Side-chain edits in a minibinder against the streptococcal F0F1 ATP synthase delta subunit

The binder covers a largely helical surface of the delta subunit of Streptococcus F0F1 ATP synthase, where aliphatic and aromatic side chains lie among acidic, basic and neutral polar ones. All structures and binding outcomes described here are computed, not measured.

Target sequence: MNKKNYRLIEQYAKSLVEIAIEKNIVAVIEEDIYSILTICHENHLVKYFADLSIASTNKIKLVRLFQKSQSEYLNNFLEIIIHNDRVAFLVPIFEKVLEHLSRQTNTFDVKVITAISLTPLQRERLLVLVAQKFNLKPRRLIEEIDEDLIGGFVISANNKVIDTSIRRQLQTLKMKLK

Starting binder, 72 residues: MEELEEFFESSEGNGEELFYRYIAFVGRSSSKRYRKINILVLLVLKEIFGDEYFFKLIKEKFKKYIEKEKRR

The two are predicted to dock like this:
Amino acid sequence: MNKKNYRLIEQYAKSLVEIAIEKNIVAVIEEDIYSILTICHENHLVKYFADLSIASTNKIKLVRLFQKSQSEYLNNFLEIIIHNDRVAFLVPIFEKVLEHLSRQTNTFDVKVITAISLTPLQRERLLVLVAQKFNLKPRRLIEEIDEDLIGGFVISANNKVIDTSIRRQLQTLKMKLK
Amino acid sequence: MEELEEFFESSEGNGEELFYRYIAFVGRSSSKRYRKINILVLLVLKEIFGDEYFFKLIKEKFKKYIEKEKRR
């Protein structure tokens, strides 16, 4: 990503973040953006918005479908994107908005990778541990099963990781013996 | 699960039937508002890229849904 594009993405993202905080609609904006991003990724719209061979009218038609949101501020923001011919940057902008909102509210998704599913009690204890250890508010727990872990678990949130897997411990020992 | 797998494999080449089944089985768990937007996006993509691309996309989505349900 070149420096000009990064600056544009940051400028647009900051504007929506400021509106969301000022109008006290952070949760609404987060939910709408998350849903829109899910649709974009599941339908491969990122590359279509960037594809210069696709007519701008078709890209705008797709973006205007997202204006059926109940948030007038989000609908207006989408029109600004269209008007300024920035549809190619829509997905990166929205991803940056979610990143900024998480940092400003200190609220993050928690991902856990285990060899075996966690019980409900284990999930509750894990979220408390993560909140204390990482000094953050957990939004939700994303559980993944990786039978190759052998044992232990891998927890991540806000770019912080706790990896107690036996696989990692063996790899660390191998590195020491070099 | 078996019913969905049998439908997917038996619906070769009939993308409209696959699309209808995708809406009926997969999309109903989403919020009503975003389910509608997702459907409209798919219809616009059909208009832009034609039936062959659209049916390939629907088959991909249905296959992913079946694989996810098998892991539960």

The starting design lays its third helix along target residues I39, L62, L65 and F66, while its fourth helix approaches the target around E42, N43 and H44. Each candidate is made from, and compared with, the best design so far, called the parent. All edits are in the binder.

1. Predicted affinity for the target increases following R33Y/I48V, with the starting design as reference. In helix 3, binder R33 forms a salt bridge with target D32 and rests against Q70. Tyrosine instead lies against target S35, I36 and K68 and hydrogen-bonds to the backbone of F66, so a broad ring with a polar tip may suit this site better than a flexible charge. Binder Y34 also moves its hydrogen bond from target D32 to E42. At position 48, valine keeps the contact that isoleucine makes with target N58. The larger change is at position 33, but neither edit is tested alone. Both are carried forward.

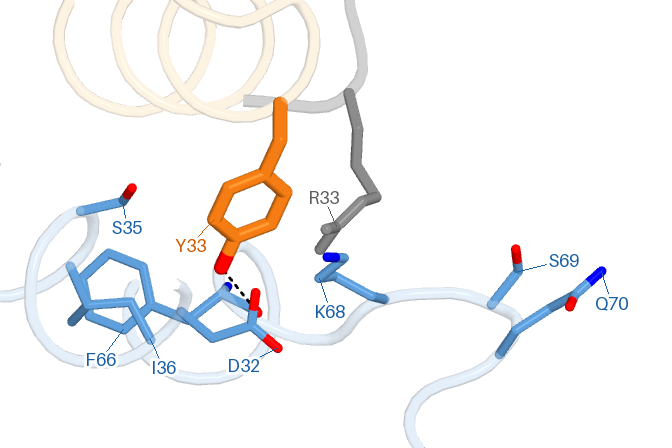
R33Y is shown with target D32, S35, I36, F66, K68, S69 and Q70, with the old side chain in gray, the new one in orange and target residues in blue. Throughout, dashed lines are the polar contacts of just the one model drawn; the text goes by what most predictions agree on, which may be fewer bonds.

2. With K61T in place, the binder is predicted to underperform the parent by a wide margin. Binder K61, in helix 4, hydrogen-bonds to target N43 and the backbone of E42, and forms a salt bridge with the E42 side chain. Threonine only grazes E42. Its short, branched side chain probably cannot bring a hydrogen-bonding group to these partners. The parent is retained.

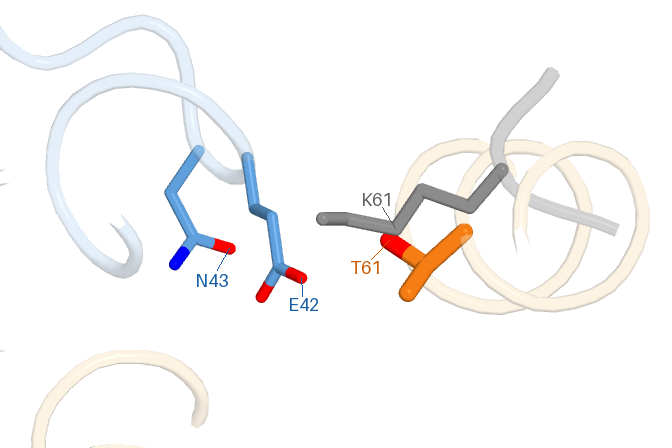
K61T is shown with target E42 and N43.

3. For modelled binding, E47D is inconsequential. Binder E47, in helix 3, forms a salt bridge with the target's own K61, whereas aspartate, one methylene shorter, makes no lasting contact. The ion pair seems to contribute little, as is common where water competes for both charges. The parent keeps E47.

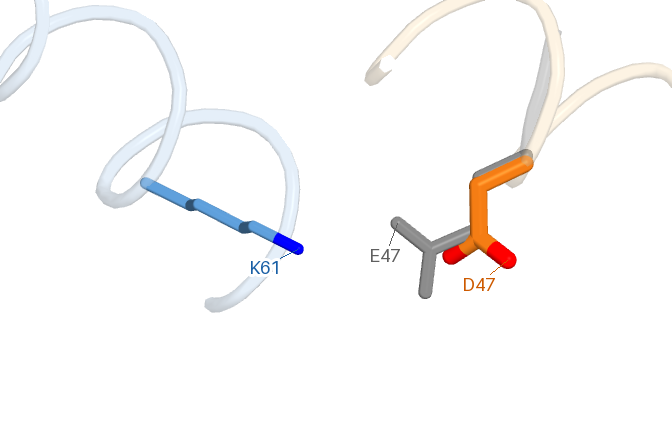
E47D is shown with target K61.

4. With L42G/L57A, predicted binding deteriorates versus the parent. Binder L42, in helix 3, brushes target N43, and binder L57, in helix 4, lightly touches target E42, N43 and H44. Neither smaller replacement keeps these contacts, and binder K61 loses its hydrogen bond to the backbone of target E42. The leucines may help hold the two helices in position, and glycine also tends to destabilize a helix. The cost cannot be assigned to either edit, and neither is kept.

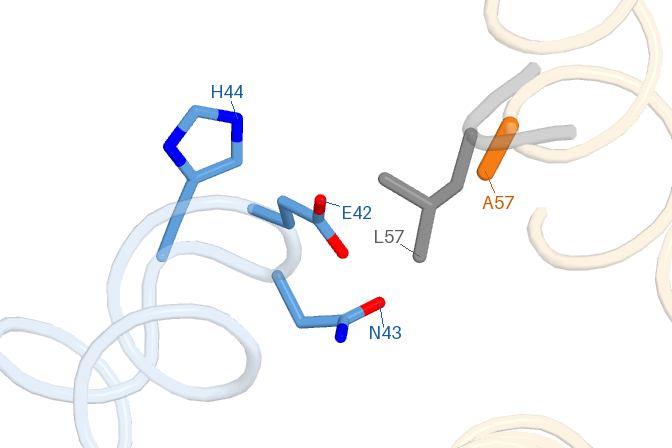
L57A is shown with target E42, N43 and H44.

5. For the L42R variant, predicted affinity falls steeply relative to the parent. No reliable bound arrangement emerges, so there are no new contacts to inspect. The leucine's faint contact with target N43 does not explain so large an effect. One inference, compatible with the glycine in candidate 4, is that the binder's own fold depends on a hydrophobic side chain here. L42 stays.

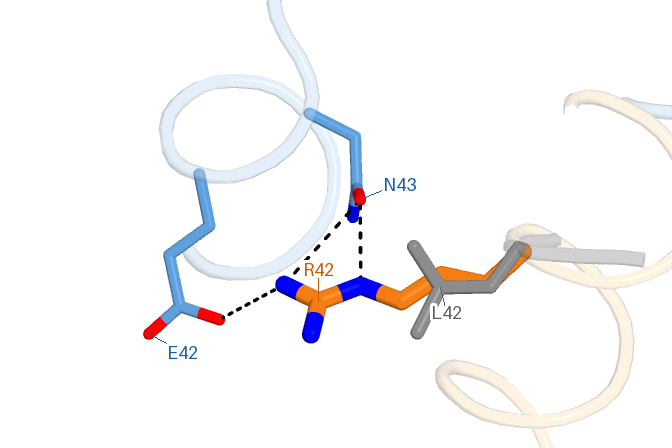
L42R is shown with target E42 and N43.

6. E60K makes no appreciable difference to predicted complex formation. Binder E60, in helix 4, hydrogen-bonds to target H44, while lysine finds no consistent partner. Tolerance of both the lost bond and the reversed charge suggests a peripheral position. The parent is unchanged.

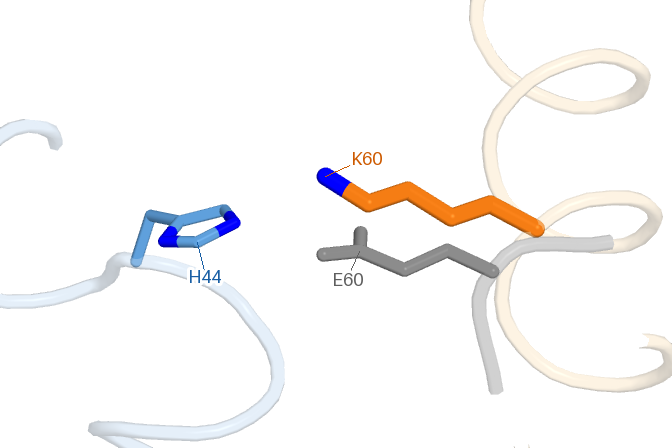
E60K is shown with target H44.

7. Following Y34K/V41Y, computed affinity decreases sharply from that of the parent. Both positions are in helix 3: binder Y34 lies against target T38 and I39 and hydrogen-bonds to E42, and V41 nestles among target I39, N43 and L62. The variant cannot be placed on the target with confidence. Lysine removes an aromatic surface, and tyrosine may be too bulky for the space that valine fills, but either edit or both could be responsible. Both are discarded.

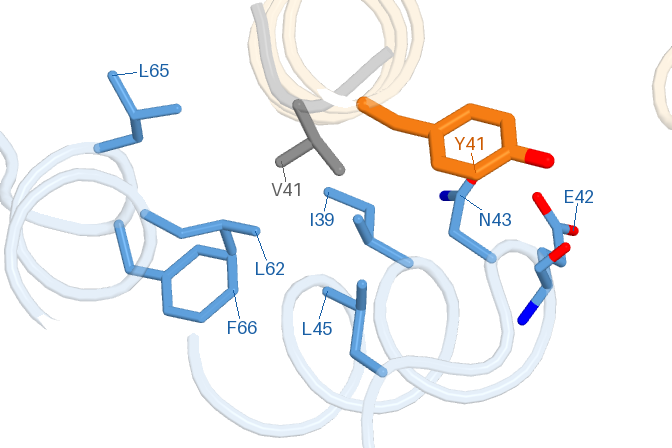
V41Y is shown with the variant laid onto the parent's pose, beside target I39, E42, N43, L45, L62, L65 and F66.

8. With E60H in place, the binder appears in the prediction to match the parent. Histidine, like lysine before it, gives up the hydrogen bond to target H44 and forms no persistent contact in exchange. Two different substitutions now suggest that this bond is dispensable. E60 remains in the parent.

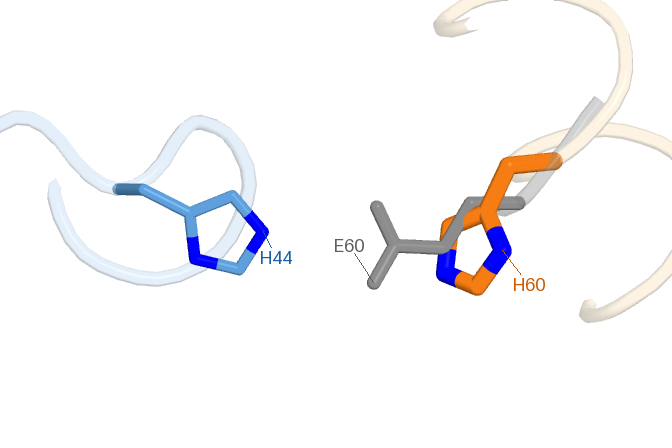
E60H is shown with target H44.

9. For predicted binding, K61R is harmful. Arginine preserves the positive charge at binder position 61 and the hydrogen bond to target N43, but loses both the backbone hydrogen bond and the salt bridge with target E42. Its larger, planar end group may fit the local geometry poorly. Keeping one partner is consistent with a milder penalty than that of threonine. The edit is not adopted.

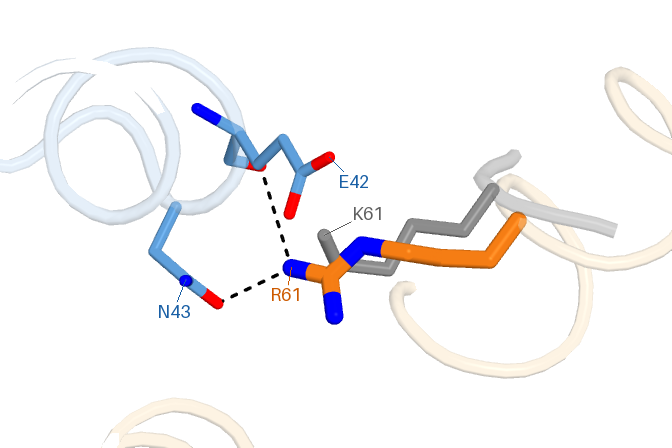
K61R is shown with target E42 and N43.

10. With R72K, modelled binding holds steady versus the parent. This is the binder's C-terminal residue, outside the helices, and neither side chain engages the target consistently. A conservative exchange here would be expected to matter little. The parent stands.

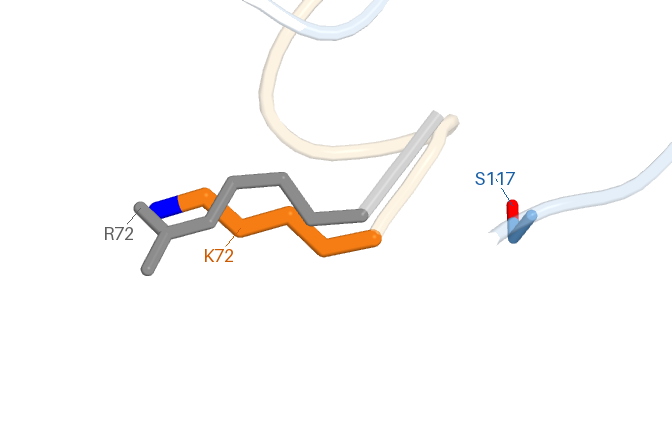
R72K is shown with target S117.

11. For the S30R variant, predicted affinity rises relative to the parent. Binder S30, in the loop before helix 3, has no stable contact with the target. Arginine reaches target E42 to form a salt bridge, and neighboring binder S31 gains a hydrogen bond to target S35. The long, basic side chain plausibly draws this loop into the interface. S30R is carried forward.

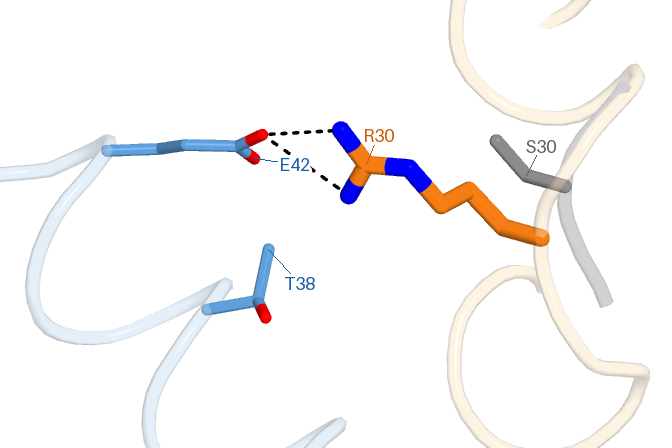
S30R is shown with target T38 and E42.

12. R30L/L40F comes at a cost to predicted complex formation. Leucine at binder position 30 trades the salt bridge with target E42 for contacts with S35, T38 and I39. In helix 3, binder L40 touches target L65 and K68, whereas phenylalanine touches only L65. Binder S31 loses its bond to target S35, and binder Y33 shifts from target D32 and S35 to hydrogen-bond with the backbone of K68 and S69. Binder Y34 gains a bond to target D32. Loss of the salt bridge is a plausible cause, given candidate 11, but L40F may contribute. Neither edit is kept.

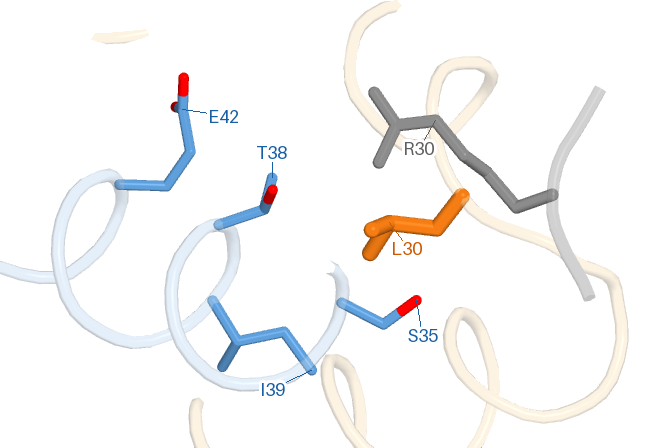
R30L is shown with target S35, T38, I39 and E42.

13. Following K61N, computed affinity increases over that of the parent. In this parent, binder K61 hydrogen-bonds to target N43 and the backbone of E42 but no longer shows a salt bridge. Asparagine keeps both hydrogen bonds with a shorter, neutral side chain. Binder I37 gains contact with target L65, while binder N38 hydrogen-bonds to target N43 and L57 settles against it. The compact amide may let the helices seat more closely. Together with threonine and arginine, this suggests that making both hydrogen bonds matters more than charge. K61N is carried forward.

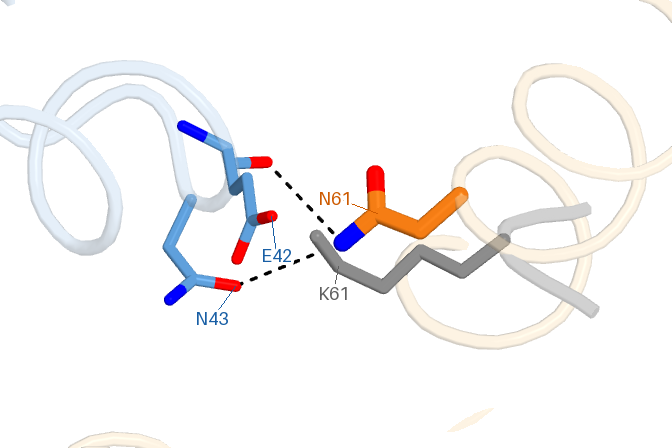
K61N is shown with target E42 and N43.

14. With S31G in place, the binder is expected to perform about as well as the parent. Glycine removes the hydrogen bond from this loop position to target S35 and adds no contact. The bond therefore seems minor, which points to the salt bridge as the likelier source of the gain in candidate 11. S31 is retained.

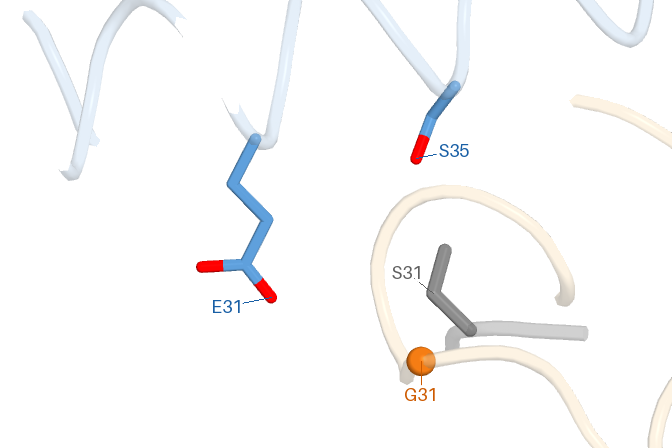
S31G is shown with target E31 and S35.

15. For modelled binding, N38Y is strongly harmful. Binder N38, in helix 3, touches target I39 and hydrogen-bonds to N43, and tyrosine keeps only the I39 contact. Binder Y34 gains contact with target S35 but no longer rests against E42, binder I37 leaves target L65, and binder L45 leaves target N43. The large ring probably displaces the helix as well as removing a hydrogen bond. N38 stays.

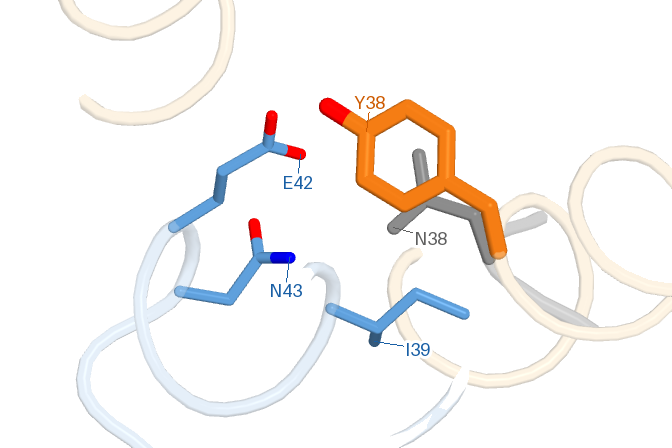
N38Y is shown with target I39, E42 and N43.

The best design overall is candidate 13, which carries S30R/R33Y/I48V/K61N. It is predicted to bind far better than the starting design, and its interface is modelled with confidence.

Final binder: MEELEEFFESSEGNGEELFYRYIAFVGRSRSKYYRKINILVLLVLKEVFGDEYFFKLIKENFKKYIEKEKRR

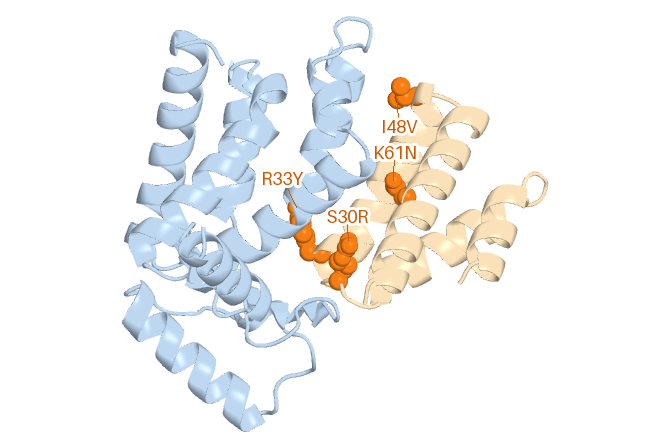
The whole final complex is shown with the target in pale blue, the binder in pale orange and the side chains that differ from the start as orange spheres.

Against this target, the predictions favor a helix with a hydrophobic face, flanked by well-placed polar groups. Binder I37, L40, V41 and V44 cover target I39, L62, L65, F66 and their neighbors, while binder L45 and F49 meet target Y48, although most of these positions are not varied. Tyrosines at binder positions 33 and 34 combine ring contacts with hydrogen bonds, with support that comes only from paired edits.

The clearest predicted preferences center on target E42 and N43. They favor a long, basic side chain at binder position 30 to reach E42, a small amide at 38 to bond with N43, and an asparagine at 61 to engage both N43 and the E42 backbone. The tested substitutions at binder positions 31, 47, 60 and 72 change little. The predictions disfavor a bulky ring at 38, arginine at 42, and side chains at 61 that miss either hydrogen bond, as well as the pairs L42G/L57A, Y34K/V41Y and R30L/L40F.